User: What surface does this antibody Fv cover on its target, a PilT-like protein from Methylococcaceae?

Target: MTKQVVLDASAVLAYLQDETGHEKVHEVLVEGRGILSTVNAAEVVGKLLEAGLAELSVKSVMDNLELQIEPFDDKQAWETGKLRLSTREIGLSLGDRACLTLAYLKKLPVITADKHWDKLATGVKVIQLR

Starting design: VH: QVQLQQSDAELVKPGASVKISCKASGYYSTLRFRHWAKQKPEQGLEWIGYIIFLIGDAKYNEKFKGKATLTADKSSSTAYMQLNSLTSEDSAVYFCKRGATEHWGQGTTLTVSS VL: DIQMTQSPASLSVSVGETVTITCRASENIKNKLAWYQQKQGKSPQLLVYAADRLFDGVPSRFSGSGSGTQYSLKINSLQSEDFGSYYCQHYYLFIFTFGGGTRLEIK

Structure prediction before any mutation:
């Protein structure tokens, strides 16, 4: 049984769109190893609604992903705030920093579809979709 | 490897309906979007819409609302597109595809002729 | 809907030349752009995804670039097997729009 993996919103959306490289996310999900911060869950829900899916359809999609949803708490808020300075030039959003914080605190790798994450020097293992 | 096999070419009369199938073979996840596109001879591609296979929800390009109906049969890994009230303007090759970029079906040629 | 404007519509060139095809999106598509080659009678074949990522098995003479609303496909040292039609496609927010296509003919 392999380690759990944290997903950022871009990885989840790439999986849902069947984008090239999505197989890495698929493997994680079918083995029940995927973790998603509530912050990134909000991003995914928001993108699906913006794309025009009905709210009930979005709920069904999220439920069928079978991800472990991790609440964003005050310890995470502190650590996420500290990342602002070290990630400023890369342009990571609050959601990106929340995802990194979760992976950092749990000592887990993260999967992303955003190549800007290749510029990180945070000690978190980043797995690119492609 | 996933492959998409579409039903054979169709020759139909104006006013009829046709149902084109698109079956996935190999390993397949049913949470995915199945897209359809139209290509008239010597012309570009037009997106028709998608269906979310596991859920059965479909979204259509405005131009194809009322013309196309998308459905899915999870047990056979097959998506369907029904085209109604056919005219010569519906004569085209129709493609299904899985997801945003990679997997295209081989195309189904529809000829509408009196 | 996001409109894709592809140019040129056709191009007649010699083997060995360098070709650039462009697509402009009416809105920012966040690099969710693919390029396809289509031979007559065949399905489109993926060349580039995510604006600049070369699909596995595609010759390195193909490259994609761009961001925001402006994207390009470049073919260096054109070969005889490269003629056919080329299309861009955005896939931003689960909706597709294709560019009008570029017919590439060997002079």
């Amino acid at each position: 049984m392999t380690k759990q993996v944290v997903l950022d919103a871009s990885a989840v959306l790439a999986y849902l769109q069947d984008e090239t490289g999505h197989e890495k996310v698929h493997e994680v999900l079918v083995e029940g190893r995927g973790i998603l911060s509530t912050v990134n869950a909000a991003e995914v829900v928001g993108k699906l609604l913006e794309a025009g899916l009905a709210e009930l359809s979005v709920k069904s999609v999220m439920d069928n992903l079978e991800l472990q949803i991790e609440p964003f708490d005050d310890k995470q808020a502190w650590e996420t705030g500290k990342l602002r300075l070290s990630t400023r030039e890369i342009g990571l959003s609050l959601g990106d920093r929340a995802c990194l914080t979760l992976a950092y605190l749990k000592k887990l790798p993260v999967i992303t579809a955003d190549k800007h994450w290749d510029k990180l020097a945070t000690g978190v293992k980043v797995i690119q979709l492609r | 490897q996933v492959q998409l096999q579409q039903s054979d070419a169709e020759l139909v009369k104006p006013g009829a309906s046709v149902k084109i199938s698109c079956k996935a073979s190999g390993y397949y996840s049913t949470l995915r979007f199945r897209h359809w596109a139209k290509q008239k001879p010597e012309q570009g591609l037009e997106w028709i819409g998608y269906i979310i296979f596991l859920i059965g929800d479909a979204k259509y390009n405005e131009k194809f609302k009322g013309k196309a109906t998308l459905t899915a049969d999870k047990s056979s890994s097959t998506a369907y597109m029904q085209l109604n009230s056919l005219t010569s303007e519906d004569s085209a090759v129709y493609f299904c595809k899985r997801g945003a970029t990679e997997h295209w079906g081989q195309g189904t040629t529809l000829t509408v002729s009196s | 809907d996001i409109q894709m404007t592809q140019s040129p519509a056709s191009l007649s060139v010699s083997v060995g030349e360098t070709v650039t095809i462009t697509c402009r999106a009416s809105e920012n598509i966040k690099n969710k752009l693919a390029w396809y080659q289509q031979k007559q009678g065949k399905s489109p074949q993926l060349l580039v995804y995510a604006a600049d990522r070369l699909f596995d098995g595609v010759p390195s003479r193909f490259s994609g670039s761009g961001s925001g609303t402006q994207y390009s496909l470049k073919i260096n040292s054109l070969q005889s097997e490269d003629f056919g039609s080329y299309y861009c496609q955005h896939y931003y927010l689960f909706i597709f729009t294709f560019g009008g296509g570029t017919r590439l003919e060997i002079k």

Reply: It covers a polar stretch from target Gln17 to Glu23, a neighboring hydrophobic patch formed largely by helices, and an edge at Lys115 and Arg130. All structures and binding outcomes here are computed predictions, not measurements. Numbering runs sequentially along each chain, and binder residues are marked heavy or light.

User: Can I order heavy A100V with light F94L without worrying about losing binding?

Reply: No, predicted binding drops sharply. In the starting design, heavy Ala100 hydrogen-bonds backbone to backbone with target Gln17, and light Phe94 nestles among target Leu13, Leu16 and Leu48. The variant has no reliable modeled placement, and neither swap can be blamed alone.

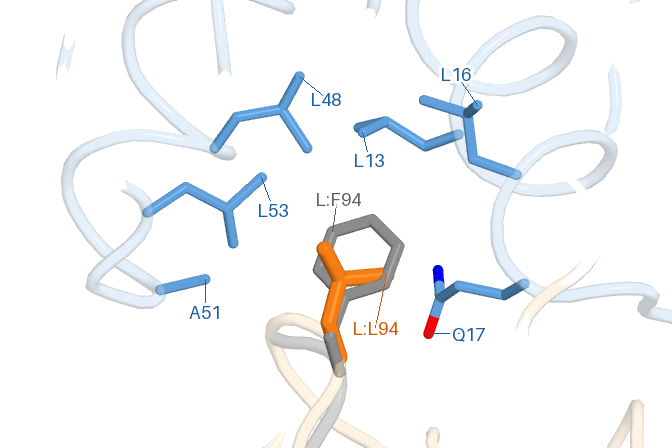
Light F94L near target Leu13, Leu16 and Leu48, with the old side chain gray, the new one orange and target residues blue. Each close-up shows one of several predicted models, with close polar atoms joined by dashes; the text follows the consensus of the predictions, so the two can differ.

User: Does heavy Y28N leave affinity intact?

Reply: Yes, predicted affinity is about the same. This CDR-H1 tyrosine makes no steady contact, and asparagine only grazes target His26. The starting design remains the current lead.

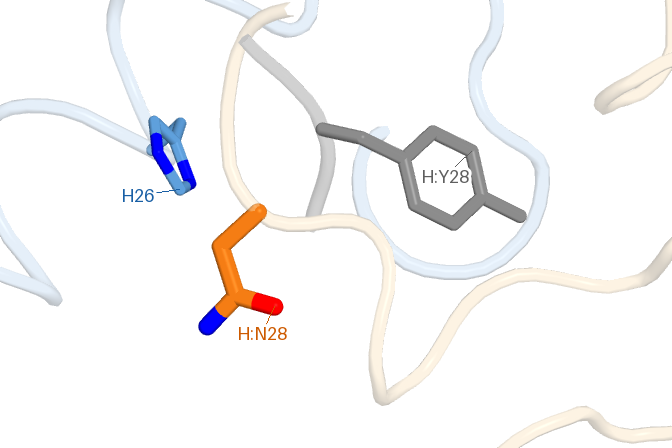
Heavy Y28N beside target His26.

User: Would heavy T101I with light L93N be preferred over the current lead?

Reply: No, the lead is predicted to bind better. Isoleucine lacks the hydroxyl of heavy Thr101, and the hydrogen bond to target Thr20 disappears. Light Leu93 rests against target Glu50 and Ala51, whereas asparagine keeps only Glu50.

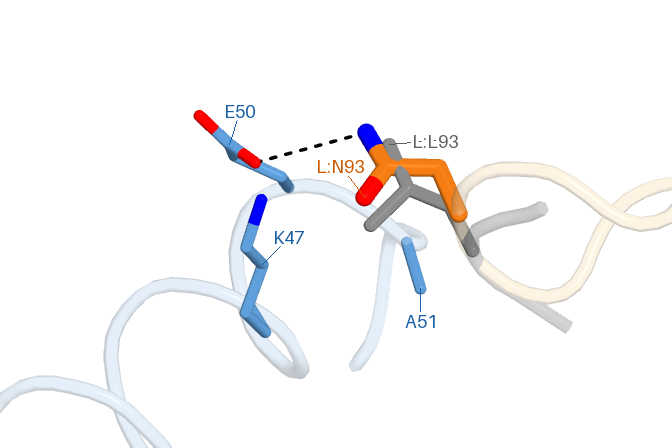
Light L93N beside target Lys47, Glu50 and Ala51.

User: Would heavy L54D and E102I with light Y92A be a step backward?

Reply: Yes, predicted binding worsens greatly. In the lead, heavy Leu54 meets target Asn64, heavy Glu102 hydrogen-bonds to target Thr20, and light Tyr92 skims the surface. The variant cannot be placed confidently, leaving the cause unresolved.

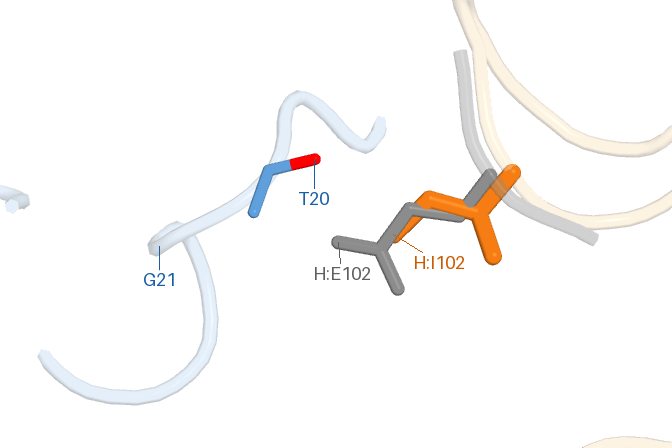
Heavy E102I near target Thr20 and Gly21.

User: Can I order heavy A100N without risking binding?

Reply: No, binding is expected to drop. Asparagine keeps the backbone bond to target Gln17 and adds a hydrogen bond there, but heavy Thr101 loses its bond to target Thr20, and light Tyr91 comes off target Glu19. The larger side chain may unsettle its neighbors.

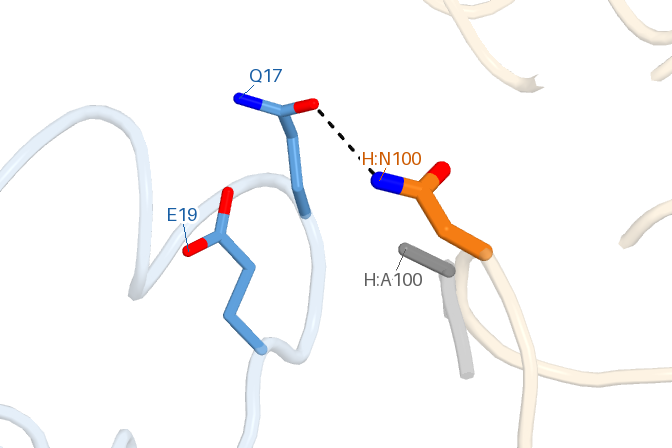
Heavy A100N beside target Gln17 and Glu19.

User: Do heavy S29I, F33L and E102H leave affinity intact?

Reply: No, predicted affinity falls steeply. In the lead, heavy Ser29 is peripheral, heavy Phe33 leans on target Leu16, and heavy Glu102 bonds to target Thr20. No dependable structure emerges to show which change matters.

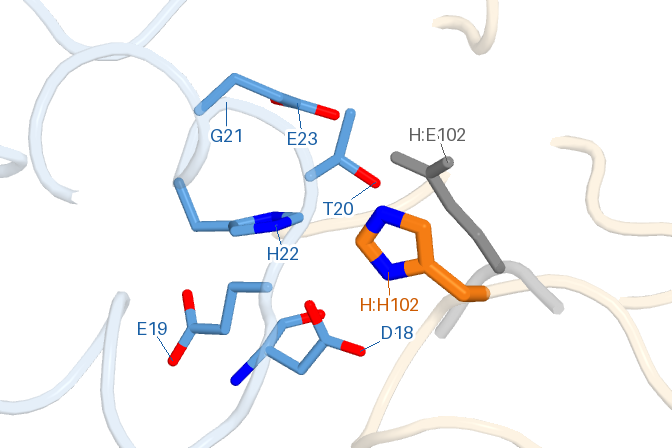
Heavy E102H near target Asp18 through Glu23.

User: Would light D56S be preferred over the current lead?

Reply: No, neither is predicted to bind better, so the lead stays. Neither side chain at this CDR-L2 position steadily touches the target. Elsewhere, heavy Arg98 loses its hydrogen bond to target His22 without evident cost.

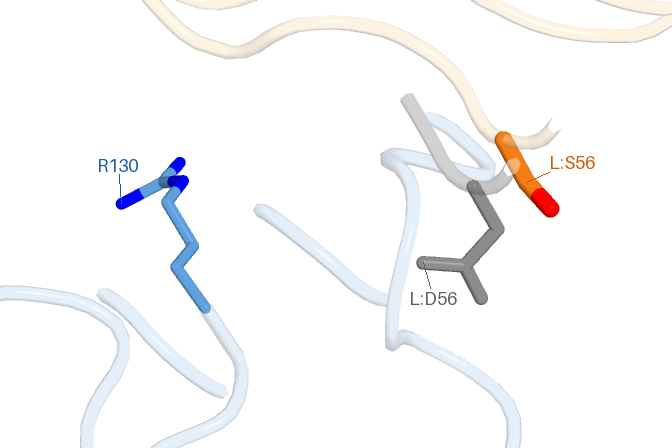
Light D56S with target Arg130.

User: Would heavy R32S with light N31D and R53Y be a step backward?

Reply: No, it is a predicted step forward and becomes the current lead. Heavy Ser32 hydrogen-bonds to target Asp18, replacing arginine's salt bridge and giving up target Tyr15. Light Tyr53 trades a bond to the target Arg130 backbone for packing against Lys115 and Arg130, while light position 31 stays out of contact. Removing positive charge near that basic edge may help, though no swap is isolated.

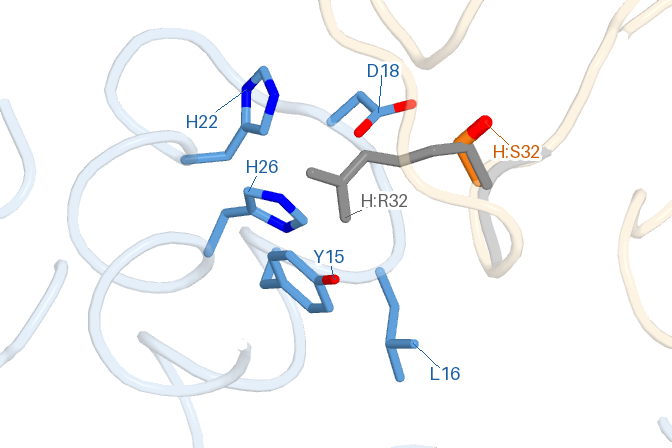
Heavy R32S near target Tyr15, Asp18 and His22.

User: Can I order light I95F without losing binding?

Reply: Yes, binding is expected to hold steady. Both side chains merely brush target Ala51 from CDR-L3, and the swap is not carried forward.

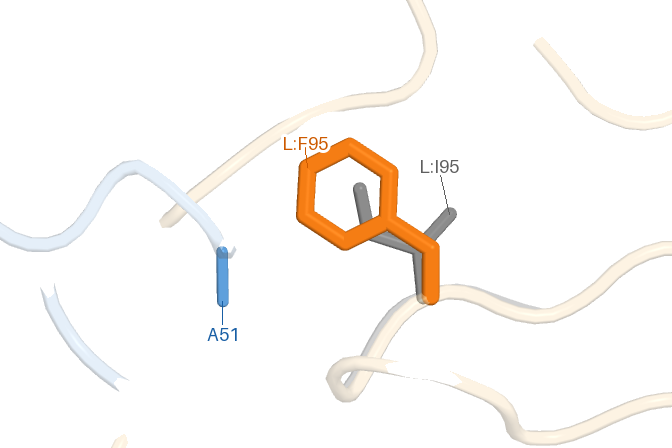
Light I95F beside target Ala51.

User: Does heavy R34I leave affinity unchanged?

Reply: No, predicted affinity actually increases, making this the current lead. Neither residue at this CDR-H1 position steadily touches the target, so contacts do not explain the gain. An effect on loop shape or overall charge is possible.

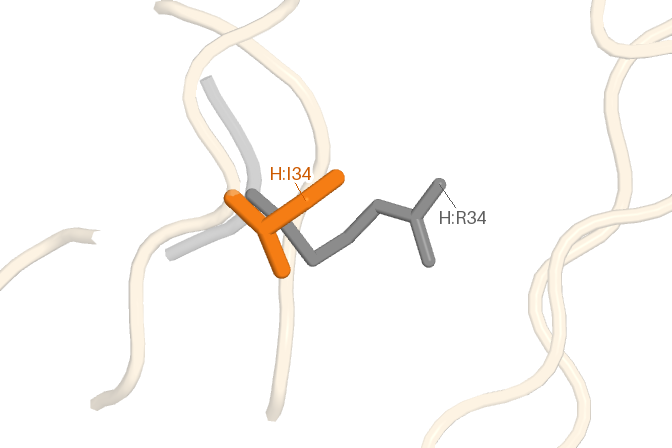
Heavy R34I, with no target residue close enough to draw.

User: Would heavy S32N with light Y91K be preferred over the current lead?

Reply: No, the lead is predicted to bind far better. Heavy position 32 loses its hydrogen bond to target Asp18. Light position 91 loses its backbone bond to target Gln17 and its packing against Glu19, and the salt bridge from light Lys32 to that glutamate also goes. Placing lysine near an acid does not guarantee pairing.

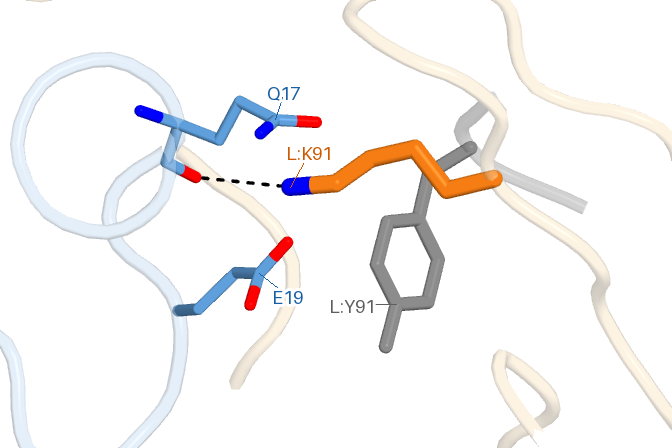
Light Y91K beside target Gln17 and Glu19.

User: Would heavy Y28N with light Y53D and L93N be a step backward?

Reply: Yes, modeled binding worsens. Light Asp53 replaces tyrosine's packing with salt bridges to target Lys115 and Arg130, but light Asn93 loses target Glu50, and heavy Asn28 drops a faint touch on target His26. The new charge pairs apparently do not make up for what is lost.

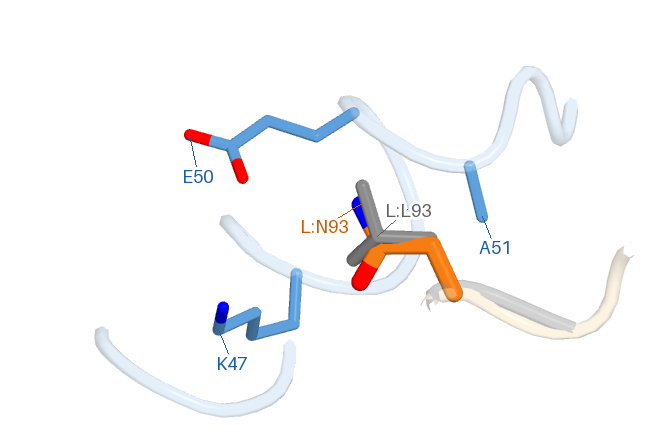
Light L93N near target Lys47, Glu50 and Ala51.

User: Can I safely order light L93N alone?

Reply: No, predicted binding drops. Leucine's packing against target Glu50 and Ala51 dwindles to glancing contacts. This suggests a nonpolar side chain suits that helix surface better, and the swap may contribute to both earlier setbacks that include it.

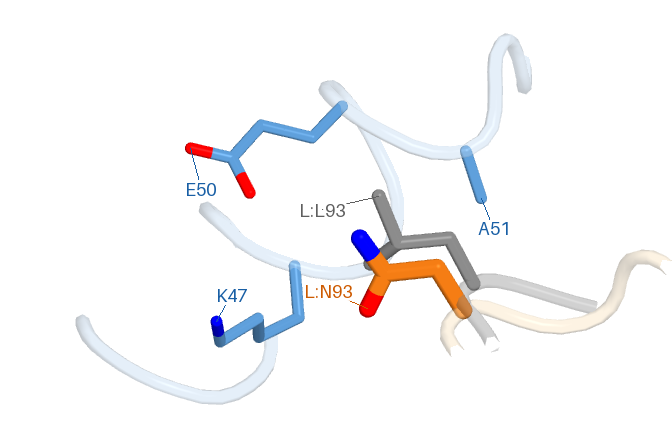
Light L93N with target Lys47, Glu50 and Ala51.

User: Does light F94M leave affinity intact?

Reply: No, computed affinity drops. Methionine touches target Gln17 and Ala51 but loses Leu13, Leu16 and Leu48. Though hydrophobic, its slender, flexible chain probably cannot fill this pocket as the ring does.

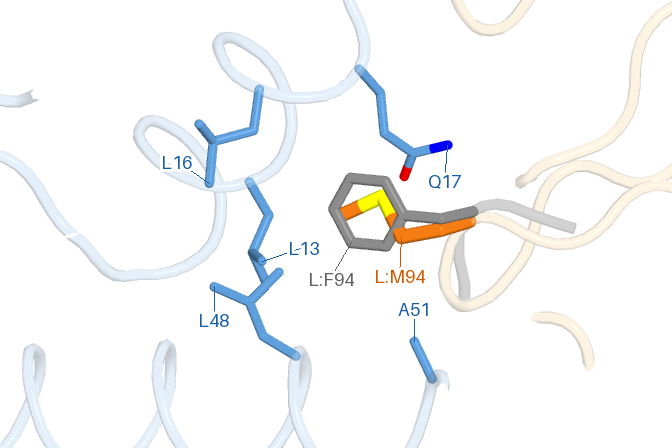
Light F94M among target Leu13, Leu16, Gln17, Leu48 and Ala51.

User: Would heavy I55T with light Y49S be preferred over the current lead?

Reply: Yes, it is predicted to bind better and takes over as the lead. In CDR-H2, heavy position 55 shifts from target Ser60 and Val61 to Ser57, while heavy Leu54 takes up the vacated surface. In the framework, light Ser49 hydrogen-bonds to target Thr20, replacing tyrosine's packing against Thr20 and Arg130. Small hydroxyl side chains may suit these polar partners, but either swap could carry the gain.

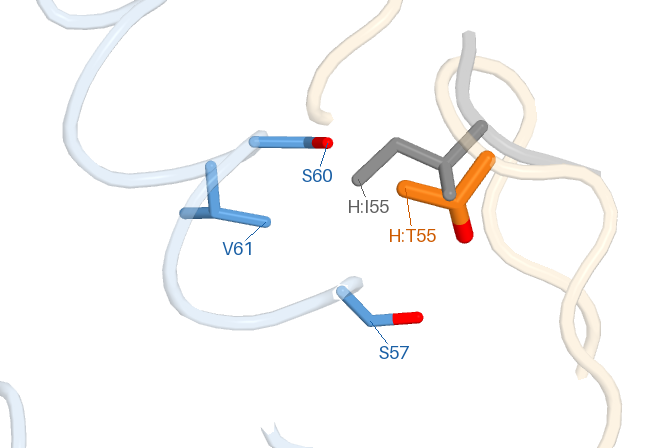
Heavy I55T beside target Ser57, Ser60 and Val61.

User: Would heavy D57Y with light S49Q and F94S be a step backward?

Reply: Yes, predicted binding worsens severely, and no trustworthy placement emerges. The swaps replace heavy Asp57 and light Ser49, which hydrogen-bond to target Ser57 and Thr20 respectively, and remove the ring from the leucine pocket. Losing that ring plausibly contributes, given the methionine result.

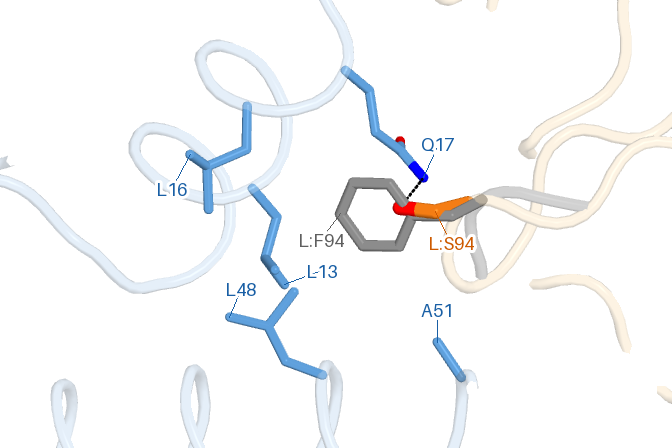
Light F94S near target Leu13, Leu16 and Leu48.

User: Can I order heavy G99N without worrying about binding?

Reply: No, binding is expected to fall sharply. Glycine only skims target Gln17 and Asp18. Asparagine presses against Asp18 and bonds to its backbone, while heavy Arg98 loses its bond to target His22. That loss also accompanies the neutral light D56S, so it is a poor explanation. CDR-H3 may instead need glycine's small size or backbone freedom.

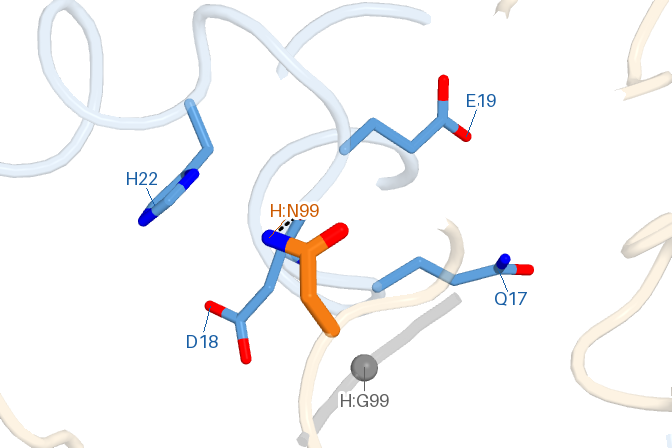
Heavy G99N near target Gln17, Asp18, Glu19 and His22.

User: Which design comes out best, and what does this target want?

Reply: The best carries heavy R32S, R34I and I55T with light N31D, Y49S and R53Y, and is predicted to bind far better than the start.

Final design: VH: QVQLQQSDAELVKPGASVKISCKASGYYSTLSFIHWAKQKPEQGLEWIGYIIFLTGDAKYNEKFKGKATLTADKSSSTAYMQLNSLTSEDSAVYFCKRGATEHWGQGTTLTVSS VL: DIQMTQSPASLSVSVGETVTITCRASENIKDKLAWYQQKQGKSPQLLVSAADYLFDGVPSRFSGSGSGTQYSLKINSLQSEDFGSYYCQHYYLFIFTFGGGTRLEIK

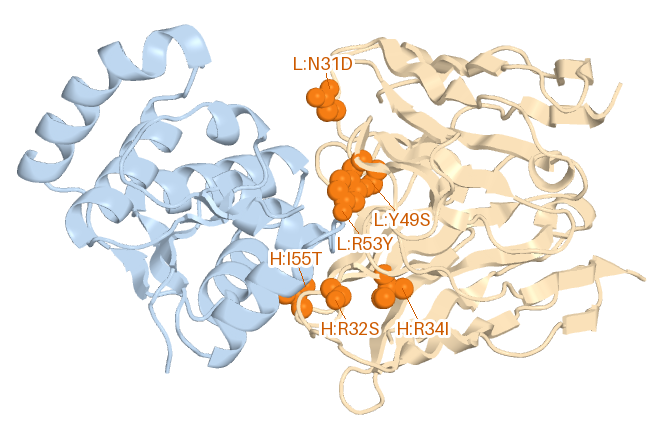
The final complex, with the target pale blue, the binder pale orange and side chains that differ from the start as orange spheres.

On the hydrophobic patch, the predictions favor an aromatic ring at light 94 among the target's leucines, with leucine beside it at light 93. Heavy Leu31, Phe33, Ile52 and Leu54 extend that nonpolar cover, though none is tested alone.

Along target Gln17 to Thr20, they favor keeping heavy Gly99 and Ala100 small. The best model also has salt bridges from heavy Arg98 and light Lys32, and hydrogen bonds from heavy Ser32, light Ser49 and the light Tyr91 backbone. At the edges, light Asp52 and Tyr53 meet target Lys115 and Arg130, while heavy Thr55 and Asp57 meet target Ser57. Away from the interface, isoleucine is favored over arginine at heavy 34.

The predictions argue against enlarging heavy 99 or 100, putting polar asparagine at light 93, or removing the ring at light 94. An added hydrogen bond or salt bridge does not by itself signal better predicted binding.